Substitutions in a minibinder against a STAS/SEC14 domain protein

Exposed tryptophans and phenylalanines interspersed with lysines, threonines and glutamines pose a mixed problem: a binder has to cover greasy rings while accommodating polar groups that would otherwise sit in water. That was the situation at this mostly helical site on a STAS/SEC14 domain-containing protein from Desulfomonile tiedjei. All structures and outcomes here were computed, and none was confirmed by experiment.

Target sequence: MIEILDRSEGNILAVRAINKLTEEDYENVLIPKLEALIQTHGSARFLFFMDKDFGGWTSGGFWDYAKFGTKHQNDFDKVAAVGGPKWLEQWMKFKSYFVRAQIKTFPVESLEEAWTWIKS

Starting binder, 76 residues: GEEKEEKLLDKVIELVAKAYPDAEAKKEFEKRVKELKKHAKPSQFPLVAADLIGAAAAANGISDEEVEALMAEAMQ

The binder initially made most of its contacts through helix 3. Helix 2 lay against target W63, A66 and K67, and helix 4 against the stretch from target K86 to F94. Each trial was made from, and compared with, the best design so far, called the working design.

Trial 1, E35L+A55P+A58R+A74L, was predicted to weaken affinity greatly. Binder A55 and A58 had rested against target F62 and neighbouring tryptophans, A74 had met target F94, and E35 had only grazed target K67. The variant could not be placed reliably. Proline probably disrupted helix 3, and arginine would have brought bulk and charge among aromatic rings, but neither was tested alone.

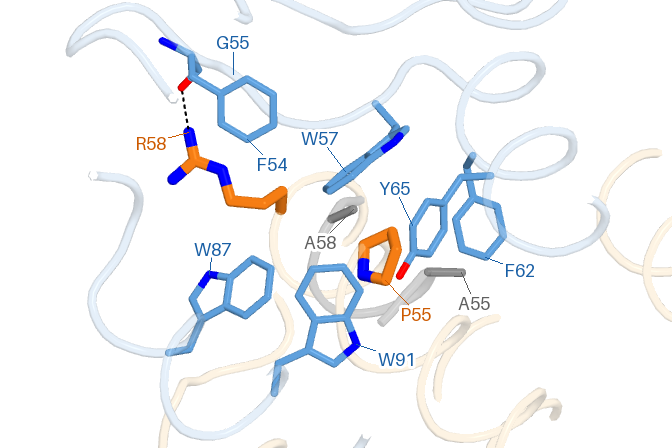
Binder substitutions A55P+A58R, with old side chains in gray, new ones in orange, and target residues including W57, F62, W87 and W91 in blue. Only one of the repeated predictions is pictured each time, with dashes for its possible hydrogen bonds; the text goes by what most predictions agree on, which may be fewer bonds.

In trial 2, L47D+A50D appeared to impair modelled binding severely. On helix 3, L47 had touched target Q73, K95, F98 and V99, while A50 had sat against target F94 and K95. Again no dependable pose emerged. Burying carboxylates beside those nonpolar groups likely cost more than the nearby lysine could repay.

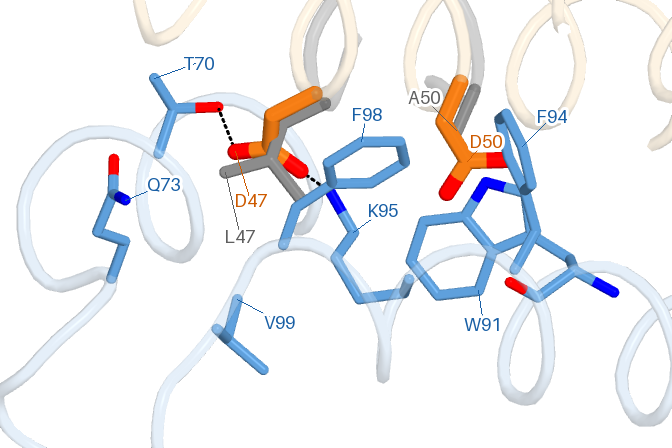
L47D+A50D with target Q73, W91, F94, K95, F98 and V99.

For trial 3, A50V+D64A+E68L+M71Q, predicted affinity was badly compromised. The binder shifted: positions 64, 68 and 71 on helix 4 left the target helix bearing W87 and F94 for the one bearing W63 and T70. Binder position 50 lost its backbone hydrogen bond to target W91. Crowding by valine was one possible cause, although such a rearrangement obscured the individual effects.

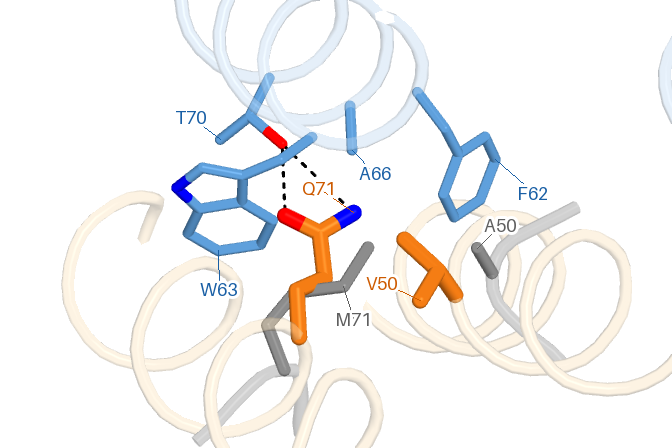
A50V+M71Q with target F62, W63, A66 and T70, the old binder laid onto the new pose.

Trial 4, A58L+V67T, weakened predicted affinity. Leucine on helix 3 kept the alanine's contacts with target F62 and W87 and added W57, while threonine on helix 4 still met target W87. Binder L36 lost target A66. The leucine may have fitted awkwardly, or threonine's hydroxyl may have suited the indole ring less than valine's methyl had.

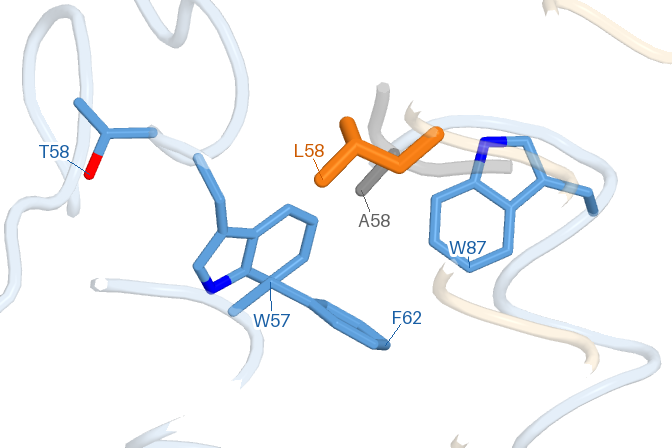
A58L with target W57, T58, F62 and W87.

In trial 5, A58V+D64A appeared to improve binding in the prediction. Valine reached target W57 as well as F62 and W87, much as leucine had, but with a more compact side chain. On helix 4, alanine kept the aspartate's contacts with target K86 and W87 while removing a charge beside the ring. Either change could have helped, and both entered the working design.

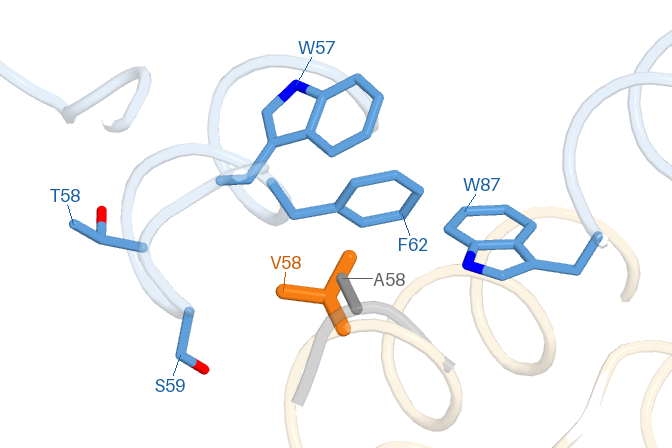
A58V with target W57, T58, S59, F62 and W87.

For trial 6, D51H, computed affinity was improved. The aspartate in the middle of helix 3 had touched target A66 and formed a salt bridge with target K95. Histidine gave up that bridge but nestled among target A66, G69, T70, W91 and K95, hydrogen bonding to T70 and the backbone of A66. A ring that could both fill space and satisfy polar partners apparently suited this pocket better than a charge pair did. H51 was carried forward.

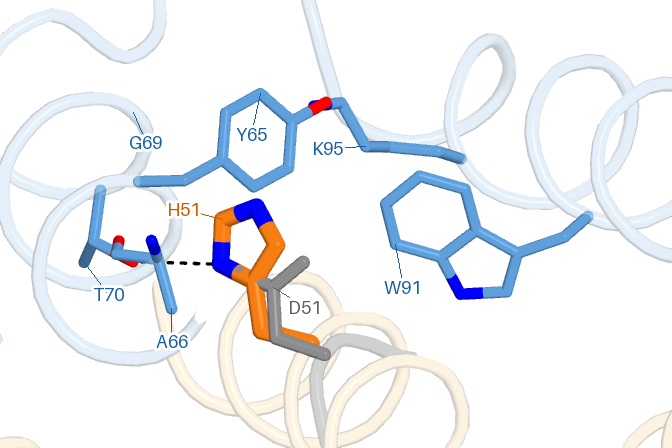
D51H with target Y65, A66, G69, T70, W91 and K95.

Trial 7, L52F+V58F, sharply weakened predicted affinity. Both positions lay on helix 3. Binder F52 met target W63 as leucine had, whereas F58 kept target W57 and W87 but lost F62. On helix 2, R32 lost a salt bridge to target E23, and L36 lost target W63 and A66. The new rings may have been too bulky to let the helices seat properly.

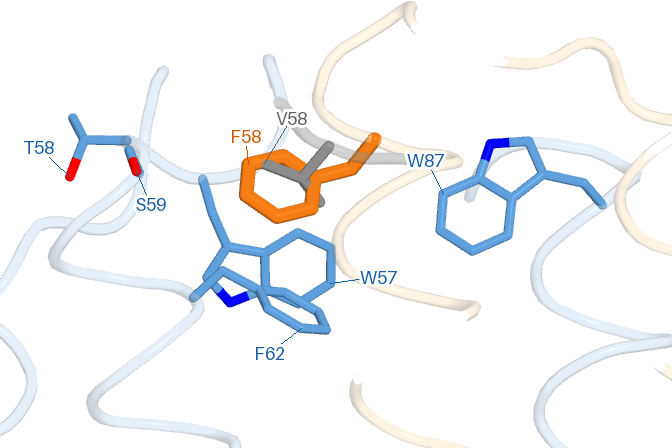
V58F with target W57, S59, F62 and W87.

In trial 8, M71S appeared to have essentially no effect on modelled binding. The methionine on helix 4 had spanned target Q90, W91 and F94, and serine retained only F94. However, binder V67 picked up target Q90 and W91, and binder I53 reached target F94, so neighbours plausibly compensated. The working design kept M71.

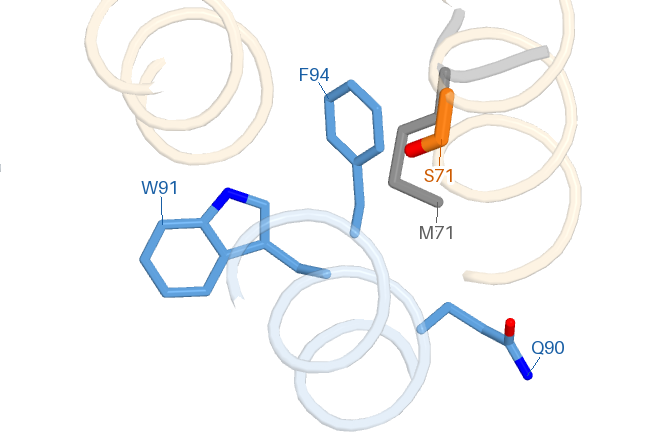
M71S with target Q90, W91 and F94.

For trial 9, L47M+I53L+V67M+E68D, expected affinity was compromised. On helix 3, position 47 exchanged target F98 for T70, and position 53 exchanged target W91 for F94. On helix 4, M67 added target W91 and D68 stayed against target Q90. Binder Q44 lost its hydrogen bond to target Q73, and binder R32 its salt bridge. These conservative swaps may together have disturbed the fit, but no single culprit stood out.

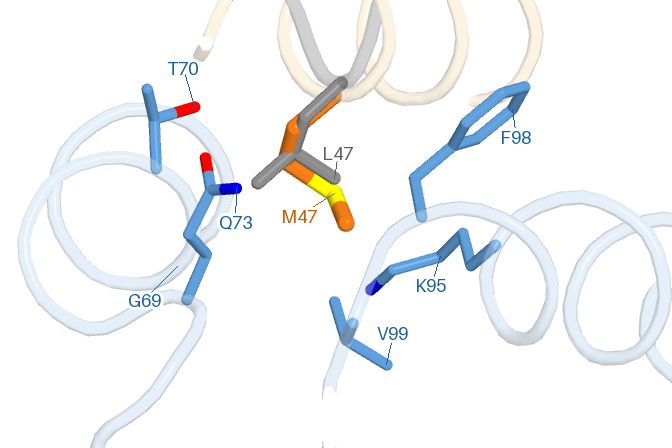
L47M with target T70, Q73, K95, F98 and V99.

Trial 10, A64M, was predicted to weaken affinity. The longer side chain on helix 4 kept target K86 and W87 and added Q90, and binder E35 gained a salt bridge with target K67. The contacts did not explain the loss, a useful warning against judging a design by how much it touches.

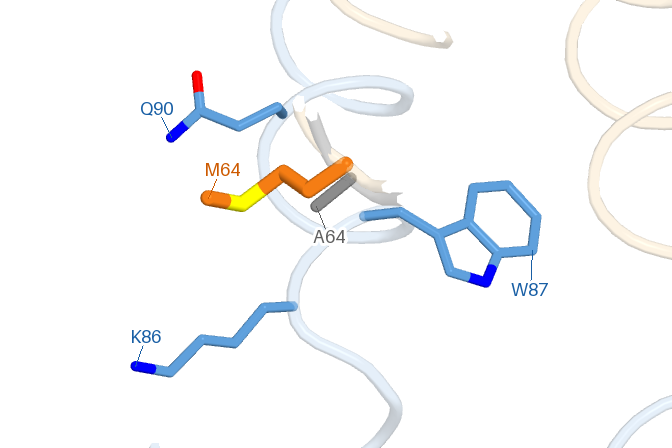
A64M with target K86, W87 and Q90.

In trial 11, Q44M+A50S+G54V+V58I appeared to impair computed binding. All lay on helix 3. Methionine forfeited the glutamine's hydrogen bonds to target T70 and Q73, while S50 still hydrogen bonded to target W91. V54 pressed on target F62, W87 and W91, which glycine had only skimmed, and I58 left target W57 and W87 to lie against S59 and F62. Added bulk at binder position 54 may have displaced position 58, compounding the lost polar contacts.

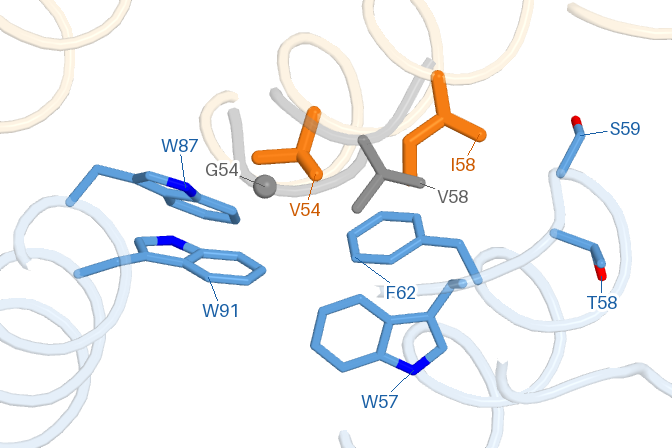
V58I+G54V with target W57, S59, F62, W87 and W91.

For trial 12, H51N+E68L, predicted affinity was reduced. Asparagine retained only the contact with target A66, losing the histidine's hydrogen bonds and its reach across the pocket. Binder L68 met target Q90 just as glutamate had. The smaller side chain at position 51 was therefore the likelier cause, though it was not isolated.

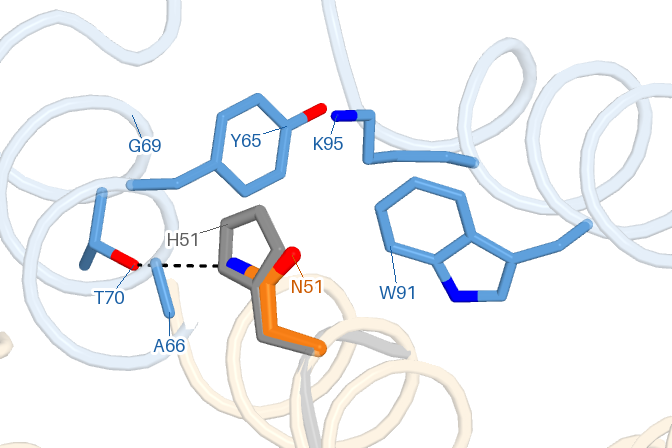
H51N with target A66, G69, T70, W91 and K95.

Trial 13, V33A+V48A+A59E+I62L, improved predicted affinity. On helix 3, A59 had scarcely reached target S59, but glutamate hydrogen bonded to both S59 and W63 of the target. Binder A33 on helix 2, A48 on helix 3 and L62 in the loop made only glancing contact. The backbone of binder S43 gained a hydrogen bond to target Q73, while L36 moved from target W63 and A66 to T70, and R32 lost its salt bridge. A carboxylate accepting hydrogen bonds from a hydroxyl and an indole NH was an attractive explanation, but the smaller alanines could also have let the helices resettle. All four joined the working design.

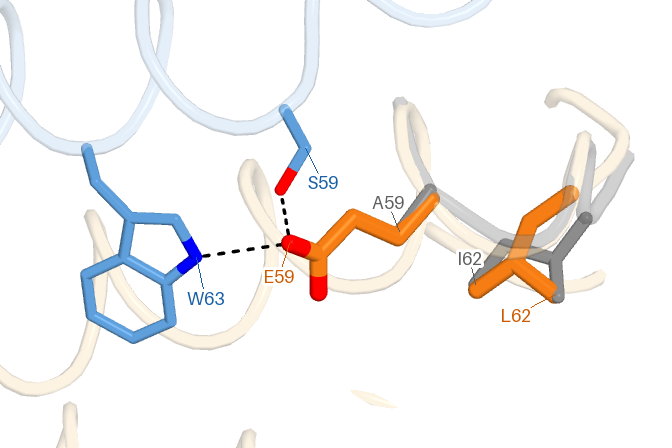
A59E+I62L with target S59 and W63.

In trial 14, L47H+H51Y+A57V+E59M appeared to impair modelled binding heavily. Along helix 3, H47 and V57 kept their predecessors' partners. Tyrosine reached target F62 and Y65 and still hydrogen bonded to target K95, but lost the bonds to A66 and T70. Methionine touched target S59 and W63 without hydrogen bonding to either. Extra packing seemingly could not replace those polar contacts, and histidine may also have been too polar beside target V99.

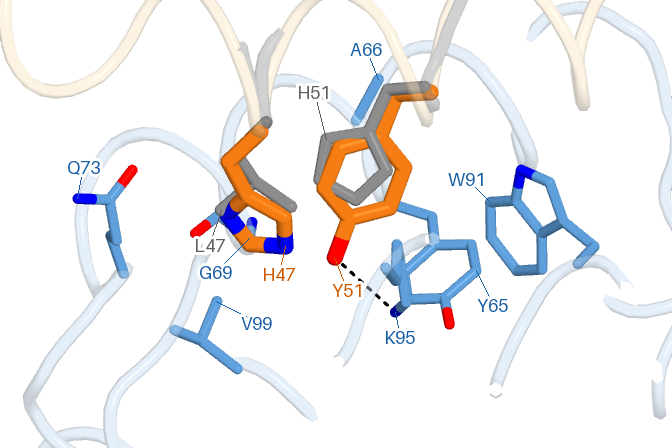
H51Y+L47H with target Y65, A66, Q73, W91, K95 and V99.

For trial 15, L36R+S43A+L52P+S63Y, computed affinity was severely compromised. Binder L36 had lain against target K67 and T70, S43 had bonded through its backbone to target Q73, L52 had covered target W63, and loop residue S63 had brushed target W87. No trustworthy pose was obtained. Proline within helix 3 was the obvious suspect, with repulsion between the arginine and target K67 another possibility.

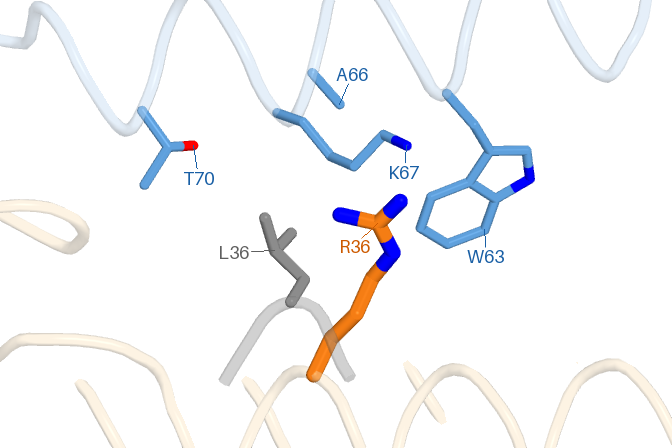
L36R with target W63, A66, K67 and T70, the variant laid onto the earlier design's pose.

Trial 16, E14K, left predicted affinity about as it was. Neither side chain at this helix 1 position made steady contact with the target, which probably explained why reversing the charge mattered so little. It was not kept.

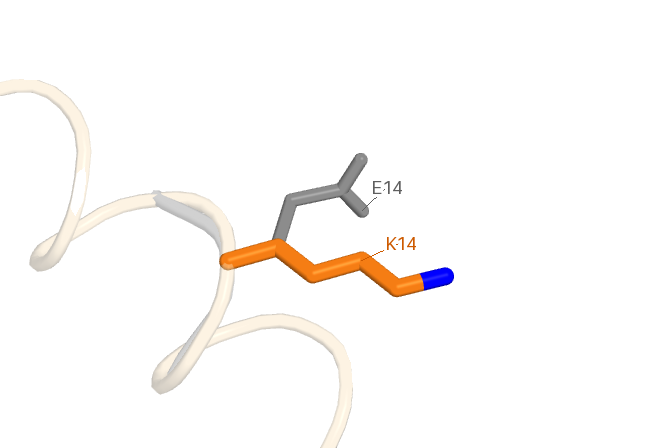
E14K on the binder, with no target residue close enough to be drawn.

The best design overall came from trial 13. It carried V33A+V48A+D51H+A58V+A59E+I62L+D64A, had a confidently modelled interface, and was predicted to bind far better than the starting design.

Final binder: GEEKEEKLLDKVIELVAKAYPDAEAKKEFEKRAKELKKHAKPSQFPLAAAHLIGAAAVENGLSAEEVEALMAEAMQ

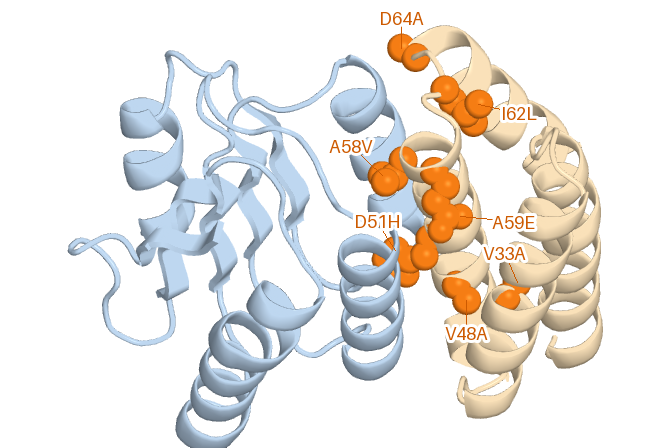
The whole final complex, with the target in pale blue, the binder in pale orange, and side chains that differ from the start as orange spheres.

For this target, the predictions favored an intact helix 3 combining compact nonpolar side chains with well-placed hydrogen bonding groups. The clearest preference was histidine at binder position 51, between target A66, T70, W91 and K95. With less certainty, since they changed alongside other positions, the predictions favored valine at 58 against target W57, F62 and W87, glutamate at 59 for target S59 and W63, glutamine at 44 near target T70, leucine at 47 beside target V99, and small residues at 50, 54 and 55. Binder F29, R32 and L52 covered target W63. On helix 4, alanine was preferred to methionine at 64, while 71 tolerated serine.

The predictions disfavored combinations that put proline in helix 3, aspartate at binder positions 47 and 50, or a bulky residue at 58, as well as those that traded the hydrogen bonds at 51 and 59 for more nonpolar contact.